A tryptophan sits on a strand at one end of this binding site, and it is the feature I would look at first: a large aromatic surface beside backbone that can still hydrogen-bond. It belongs to a plasmid stabilization protein from Gammaproteobacteria, and the binder is a 70-residue minibinder. Every structure here is computed, and every effect I report rests on an interface score from a structure prediction model, not on a measurement.

Target sequence: MQIEWLGKALNNLEEEISYIANDDPETARVVLQRIHDSLVLLRDNPALGQPGRIHGTRELIVPNTRYLIPYRVKPQIQQIQILRLFHTSRKLPKRW
Starting binder: QHEEEEERILEALFALLRFFAEIAEILRELFIENGGDGEDPDEQIRRFYRLFDFFIRHFARYVRRYAAAL

The tryptophan is Trp5 of the target. Around it lie Glu4 and Leu6, then helical residues running from Leu10 through Ile17 and Ala21 to Arg29, Leu32 and His36. The site is a greasy groove with charges at its rim: Glu14 and Glu26 are acidic, Arg29 is basic. The starting binder covers it with two helices and the loop between them. Helix 1 brings Glu22, Ile26, Leu27 and Leu30, helix 2 brings Arg47, Leu51, Phe54 and Phe55, and the loop passes Glu4 and Trp5. This start is the first reference, and each design below is compared with the best one so far.

The first design carries two edits, E22I in helix 1 and R47E in helix 2. It is a poorer predicted binder, so the reference stays. In the reference, binder Glu22 pairs with target Arg29, while binder Arg47 forms a salt bridge with Glu14, hydrogen-bonds to Asn11 and packs against Leu10. The model gives no trustworthy placement for either new side chain. A likely reason is charge: one edit removes a partner for Arg29 and the other sets an acid near an acid. The two effects can't be separated.

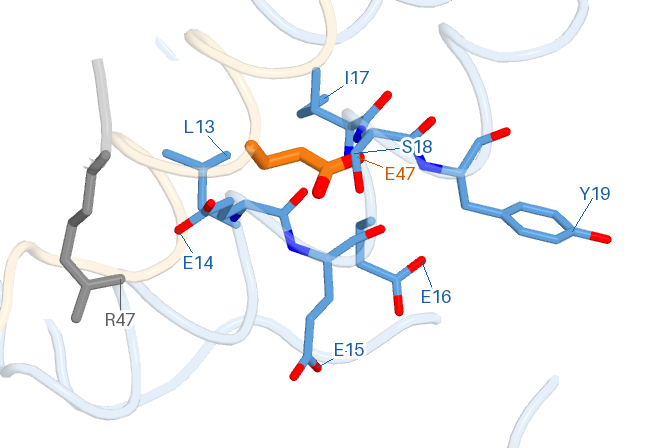
Close-up of R47E, laid onto the earlier design's pose, near target residues Leu13, Glu14 and Ile17, with the old side chain gray, the new one orange and the target's residues blue. Throughout, dashed lines are the polar contacts of just the one model drawn; the text follows the consensus of the predictions, so the two can differ.

Next comes F55L, in the middle of helix 2. Predicted affinity is lower, and the edit is dropped. Phe55 of the reference reaches across target Ile17, Ala21, Pro25, Ala28 and Leu32, a broad nonpolar patch. Leucine is also nonpolar but smaller and has no ring, which probably leaves that patch less well covered. Its exact contacts are unknown, since the pose isn't confident.

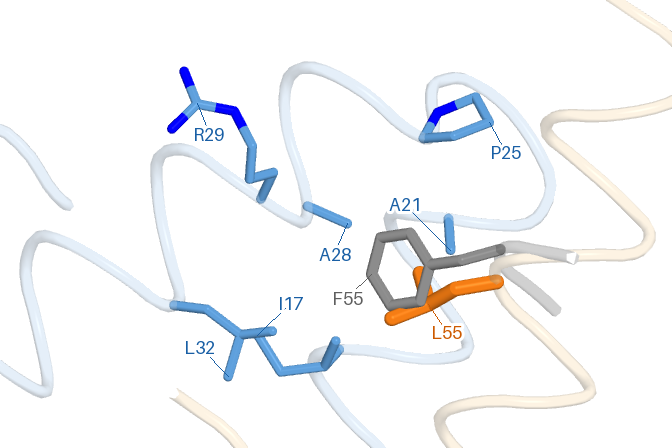
Close-up of F55L with target residues Ile17, Ala21, Pro25, Ala28, Arg29 and Leu32.

G36P changes the loop between the helices. By the model, this design is much more likely to bind, and it becomes the new reference. Gly36 had only a backbone-to-backbone hydrogen bond with target Trp5. Pro36 gives that up and packs against Trp5, Leu6 and Leu10 instead. The gain plausibly comes from placing a nonpolar ring on a nonpolar surface where glycine has no side chain at all. Nearby, binder Asp37 also picks up a hydrogen bond to Gln79.

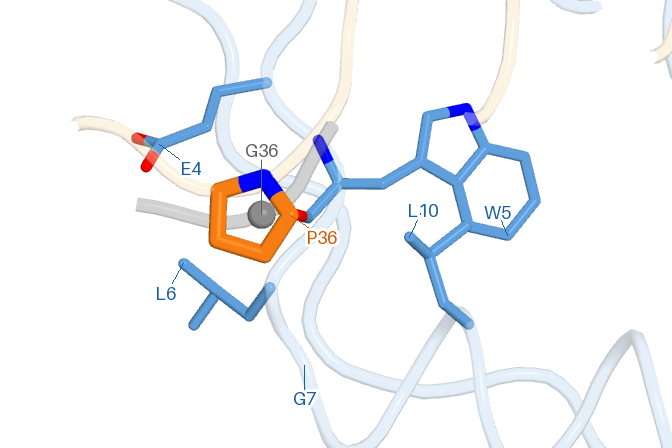
Close-up of G36P with target residues Glu4, Trp5, Leu6, Gly7 and Leu10.

L51Y and Y66K, both in helix 2, are made together. The pair is expected to reduce affinity strongly, and the reference is unchanged. Leu51 packs against target Ile17 and Ser18, whereas Tyr66 has no lasting contact with the target. Tyrosine is larger than leucine and carries a polar hydroxyl, so it may suit the Leu51 site badly. Still, neither new residue is placed with confidence, and Y66K could share the blame.

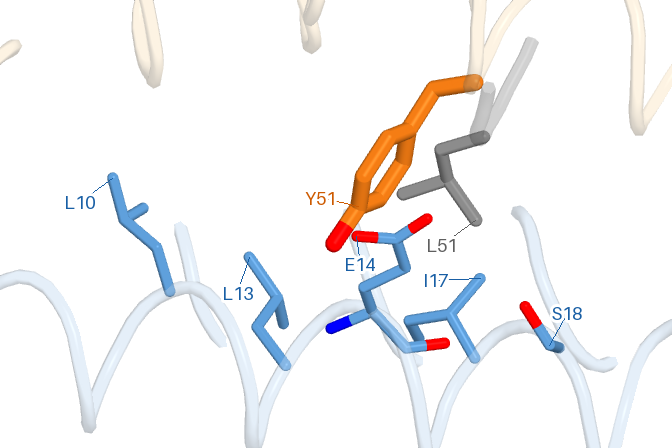
Close-up of L51Y with target residues Leu10, Leu13, Glu14, Ile17 and Ser18.

The next design pairs F19A, in helix 1, with D37S, in the loop. It is a better predicted binder and takes over as the reference. Phe19 had covered target Pro25, Glu26 and Arg29, and Ala19 keeps only a slight touch on Arg29. Asp37 held Glu4 through a backbone hydrogen bond, but its acidic side chain also sat close to that acid. Ser37 keeps the backbone bond and adds another hydrogen bond to Glu4, though the one to Gln79 goes. Relief of like-charge repulsion is a reasonable guess at the gain, but the contribution of F19A remains unknown.

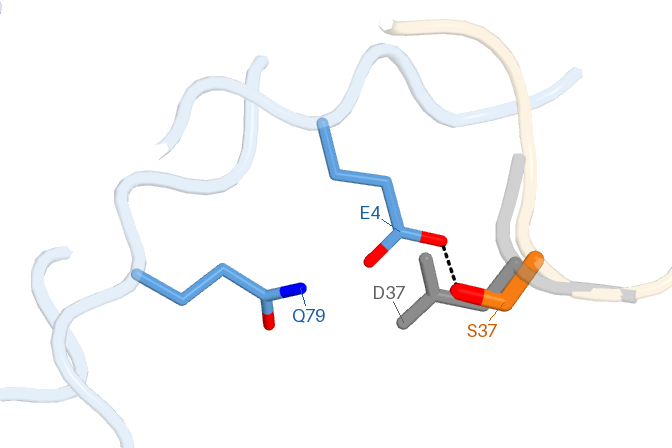
Close-up of D37S with target residues Glu4 and Gln79.

Now N34Y in the loop, along with F54A in helix 2. Predicted affinity is much lower, so both edits are discarded. Tyr34 retains what Asn34 had, packing on target Ile3 and a backbone-to-backbone hydrogen bond with Trp5, and adds a hydrogen bond to Arg43. Ala54, by contrast, just grazes Ala21, where Phe54 had packed on Ser18, Ala21 and Asn22. The lost bulk at 54 is the more visible deficit, though the pair doesn't isolate it.

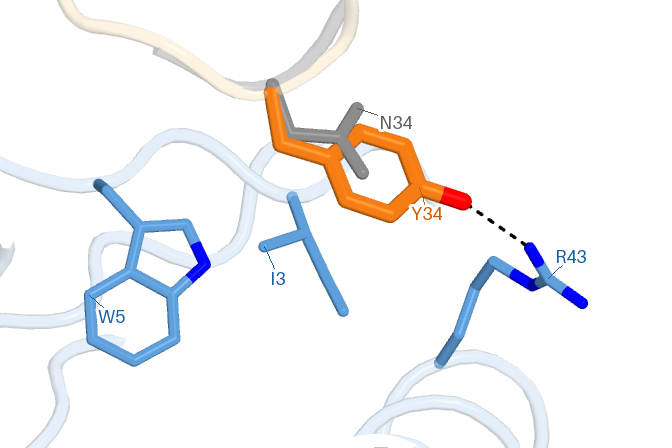
Close-up of N34Y with target residues Ile3, Trp5 and Arg43.

I26Q is a single edit in helix 1. The design is less likely to bind, by the model, and the reference holds. Ile26 packs on target Leu32, Gln33 and His36. Gln26 finds a hydrogen bond to Gln33 and stays against His36, but it leaves Leu32, and binder Phe55 loses Leu32 as well. A polar side chain is probably a weak substitute for a greasy one beside that leucine.

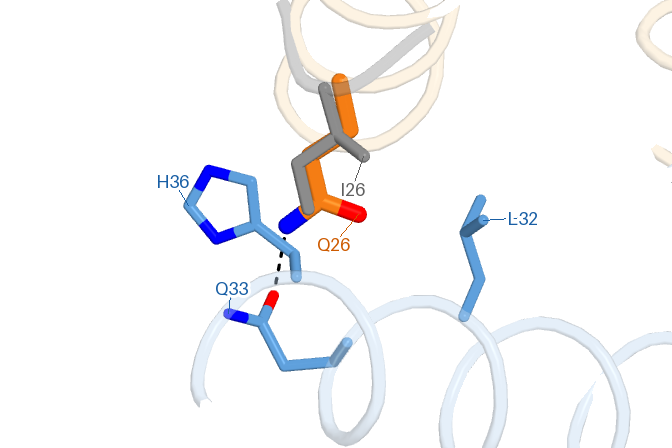
Close-up of I26Q with target residues Leu32, Gln33 and His36.

Two helix 2 edits follow, L51F and F59I. Together they make a far poorer predicted binder, and neither is kept. Phe51 does pack, on target Leu13, Glu14 and Ile17, but it no longer covers Ser18. Ile59 has no steady contact, and Phe59 had little more than a brush with Arg29. Meanwhile binder Leu27 and Leu30 lose their packing on Leu32, Leu10 and Leu13. Perhaps the larger ring at 51 is harder to accommodate, although F59I is a confounder.

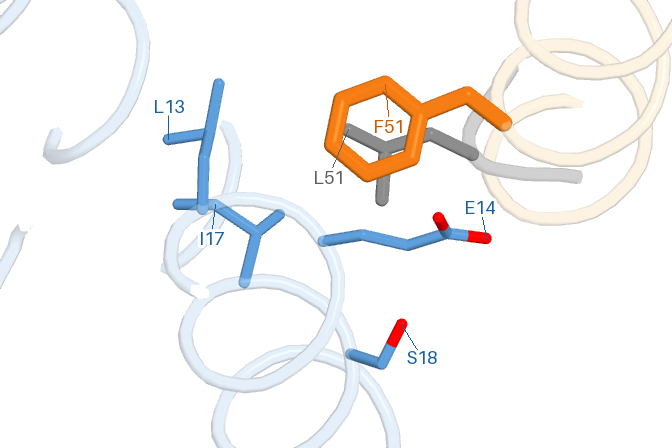
Close-up of L51F with target residues Leu13, Glu14, Ile17 and Ser18.

F54Y is tested with F59K, again in helix 2. The outcome is a large predicted loss of affinity, and the reference stands. On paper this looks harmless: Tyr54 packs on the same target residues as Phe54, namely Ser18, Ala21 and Asn22, and Lys59 gains a salt bridge with Glu26. Elsewhere, binder Phe31 and Arg47 stop packing on Glu14. Those changes hardly account for so large a drop, and I would leave it unexplained.

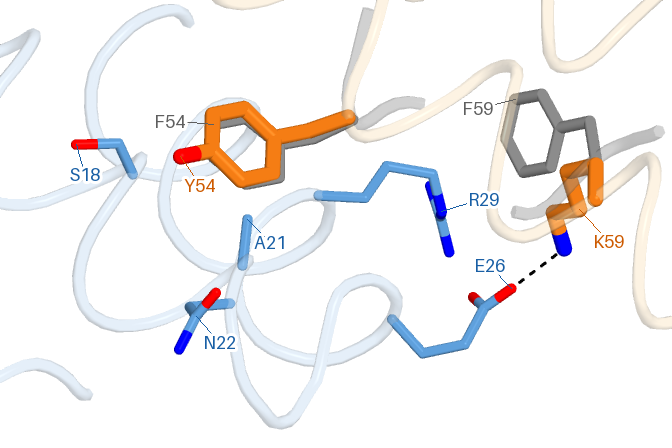
Close-up of F54Y and F59K with target residues Ser18, Ala21, Asn22, Glu26 and Arg29.

P36G puts glycine back into the loop, alone. It is expected to reduce affinity by a large margin, so proline remains. Pro36 packs on target Trp5, Leu6 and Leu10, while Gly36 makes only marginal contact with Glu4 and Trp5. Binder Leu30 also loses Leu10 and Leu13. With no side chain, glycine can't cover this nonpolar surface, which is the likeliest reason.

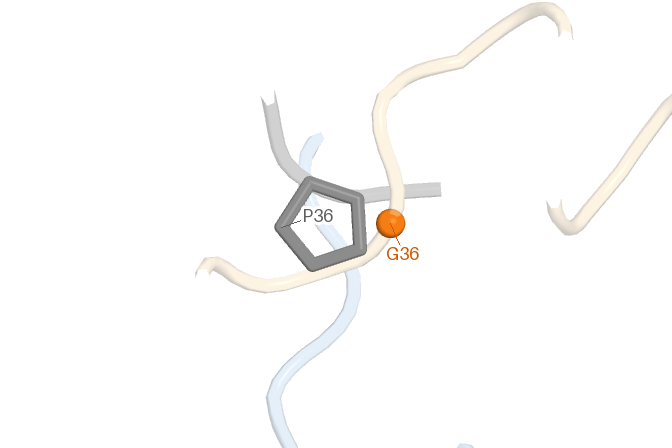
Close-up of P36G, with the old binder laid onto the new pose and no target residue near enough to be drawn.

Back to helix 2 for F55M. This one is a poorer predicted binder, and Phe55 stays. Met55 packs on target Ile17, Ala28 and Leu32, but not on Arg29, which Phe55 does reach. There are gains around it, including a salt bridge between binder Glu22 and Arg29, yet Leu30 loses its packing on Leu10 and Leu13. Methionine is nonpolar and fairly long, so the missing aromatic ring may be what counts.

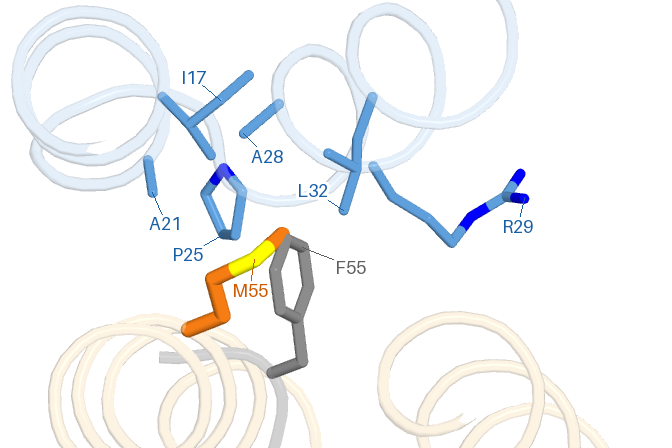
Close-up of F55M with target residues Ile17, Ala21, Pro25, Ala28, Arg29 and Leu32.

I26L in helix 1 is combined with F59L in helix 2. Predicted affinity is essentially unchanged, and the reference is kept. Leu26 packs on the same three target residues as Ile26: Leu32, Gln33 and His36. Leu59 has no steady contact, and Phe59 had almost none to lose. Swapping one nonpolar side chain for another of equal size at 26 seems to be tolerated.

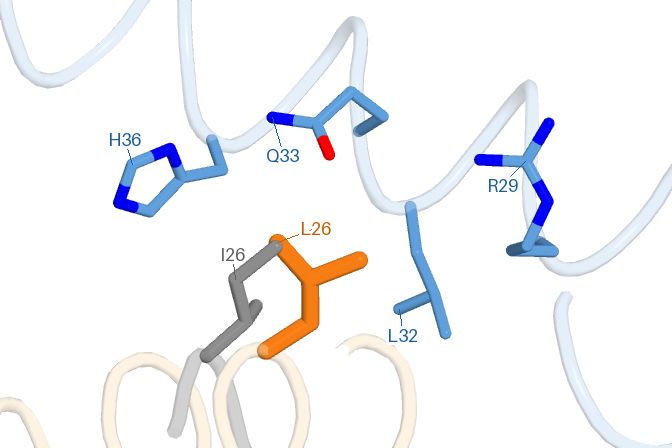
Close-up of I26L with target residues Arg29, Leu32, Gln33 and His36.

L27R, in helix 1, arrives with F55A, in helix 2. The design is much less likely to bind, by the model, and goes no further. Leu27 had packed on target Leu32, and Phe55 on Ala28, Arg29 and Leu32. Neither replacement has a dependable pose. The pair probably puts a charge in a greasy spot and removes a large ring beside it, but the shares can't be divided.

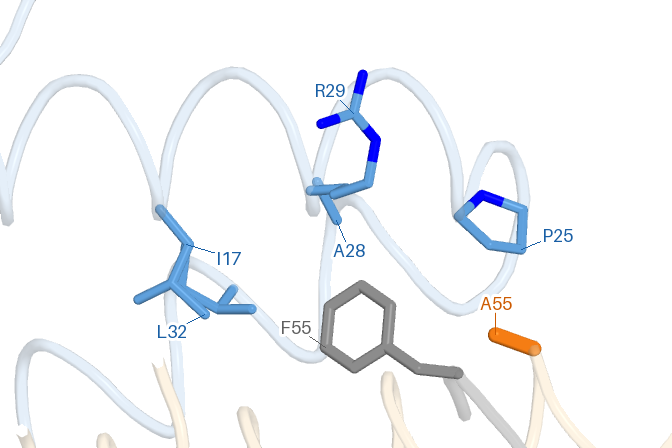
Close-up of F55A, laid onto the earlier design's pose, with target residues Ile17, Pro25, Ala28, Arg29 and Leu32.

E29Y, at helix 1, and G35E, in the loop, form the next pair. Predicted affinity falls sharply, and the reference doesn't move. Glu29 hydrogen-bonds to target His36, whereas Tyr29 packs on it. Glu35 lies only lightly against Glu4, where like charges may be unfavorable. Binder Leu30 again loses Leu10 and Leu13. Which edit does more harm is not resolved.

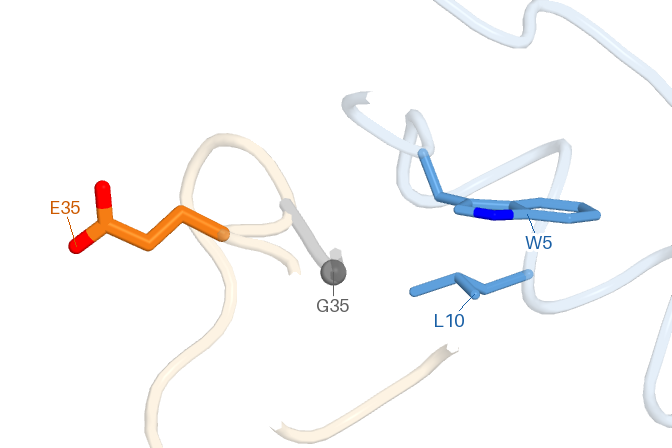
Close-up of G35E with target residues Trp5 and Leu10.

L51Q is a lone edit in helix 2. It makes a far poorer predicted binder, and Leu51 is retained. The leucine packs on target Ile17 and Ser18, and the model can't settle where the glutamine goes. A polar amide is presumably a poor match for the nonpolar side of Ile17.

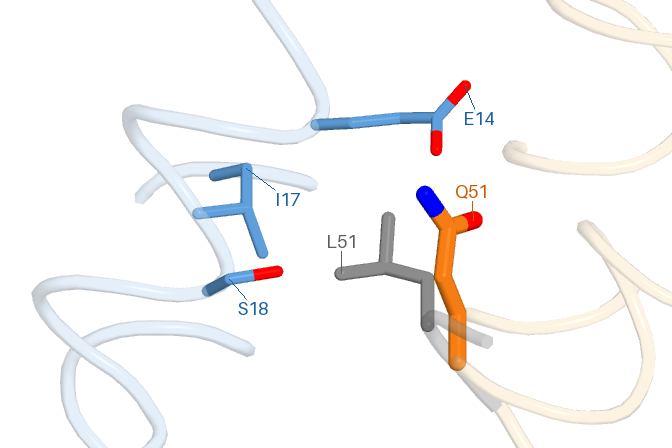
Close-up of L51Q, laid onto the earlier design's pose, with target residues Glu14, Ile17 and Ser18.

L30I in helix 1 is joined by H58Q in helix 2. The combination is expected to enhance affinity, and it replaces the reference. Ile30 keeps target Trp5 and Leu13 but gives up Leu10. Gln58 extends from Pro25 alone to Ala21, Asn22 and Pro25. The salt bridge from binder Glu22 to Arg29 returns, and Phe59 now packs on Pro25. The wider reach of Gln58 may help, but the two edits were never separated.

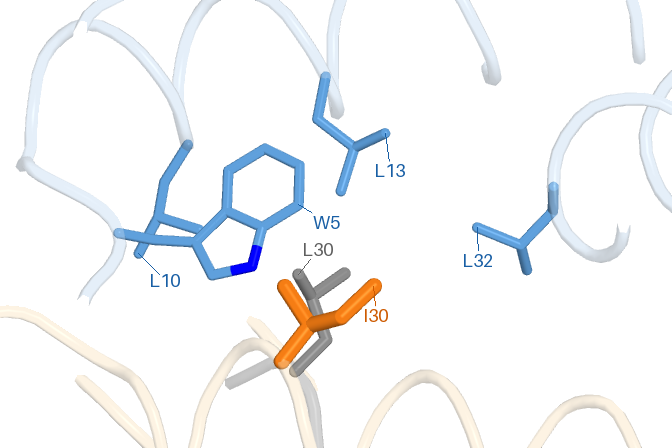
Close-up of L30I with target residues Trp5, Leu10, Leu13 and Leu32.

That last design is the best overall, a far better predicted binder than the start. It carries F19A, L30I, G36P, D37S and H58Q, and its interface is modelled with confidence.

Best design: QHEEEEERILEALFALLRAFAEIAEILREIFIENGPSGEDPDEQIRRFYRLFDFFIRQFARYVRRYAAAL

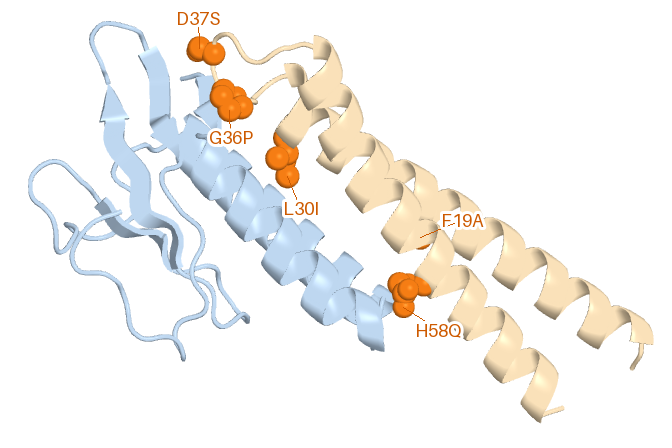
The whole complex, target pale blue and binder pale orange, with the side chains that differ from the start as orange spheres.

So what does this target want from a binder? The predictions favor proline at loop position 36, against Trp5, Leu6 and Leu10; this is the firmest lesson, since the edit helps greatly and its reversal hurts greatly. At 55 they favor phenylalanine over leucine or methionine, and alanine fares badly too, though alongside L27R. At 51 they favor leucine: glutamine alone costs a lot, while the aromatic versions fail only in company. Position 26 wants a nonpolar side chain near Leu32, with isoleucine and leucine looking equivalent and glutamine worse. Keeping Phe54 on Ser18, Ala21 and Asn22 looks prudent, but both tests there were paired.

At the rim, the predictions are consistent with an acid at 22 for Arg29 and a base at 47 near Glu14, again from a joint test. Near Glu4, serine at 37 seems preferable to an acid, and adding one at 35 looks risky. Isoleucine at 30 and glutamine at 58 are favored as a pair. Above all, avoid polar side chains facing Ile17 or Leu32, and don't leave the surface around Trp5 bare.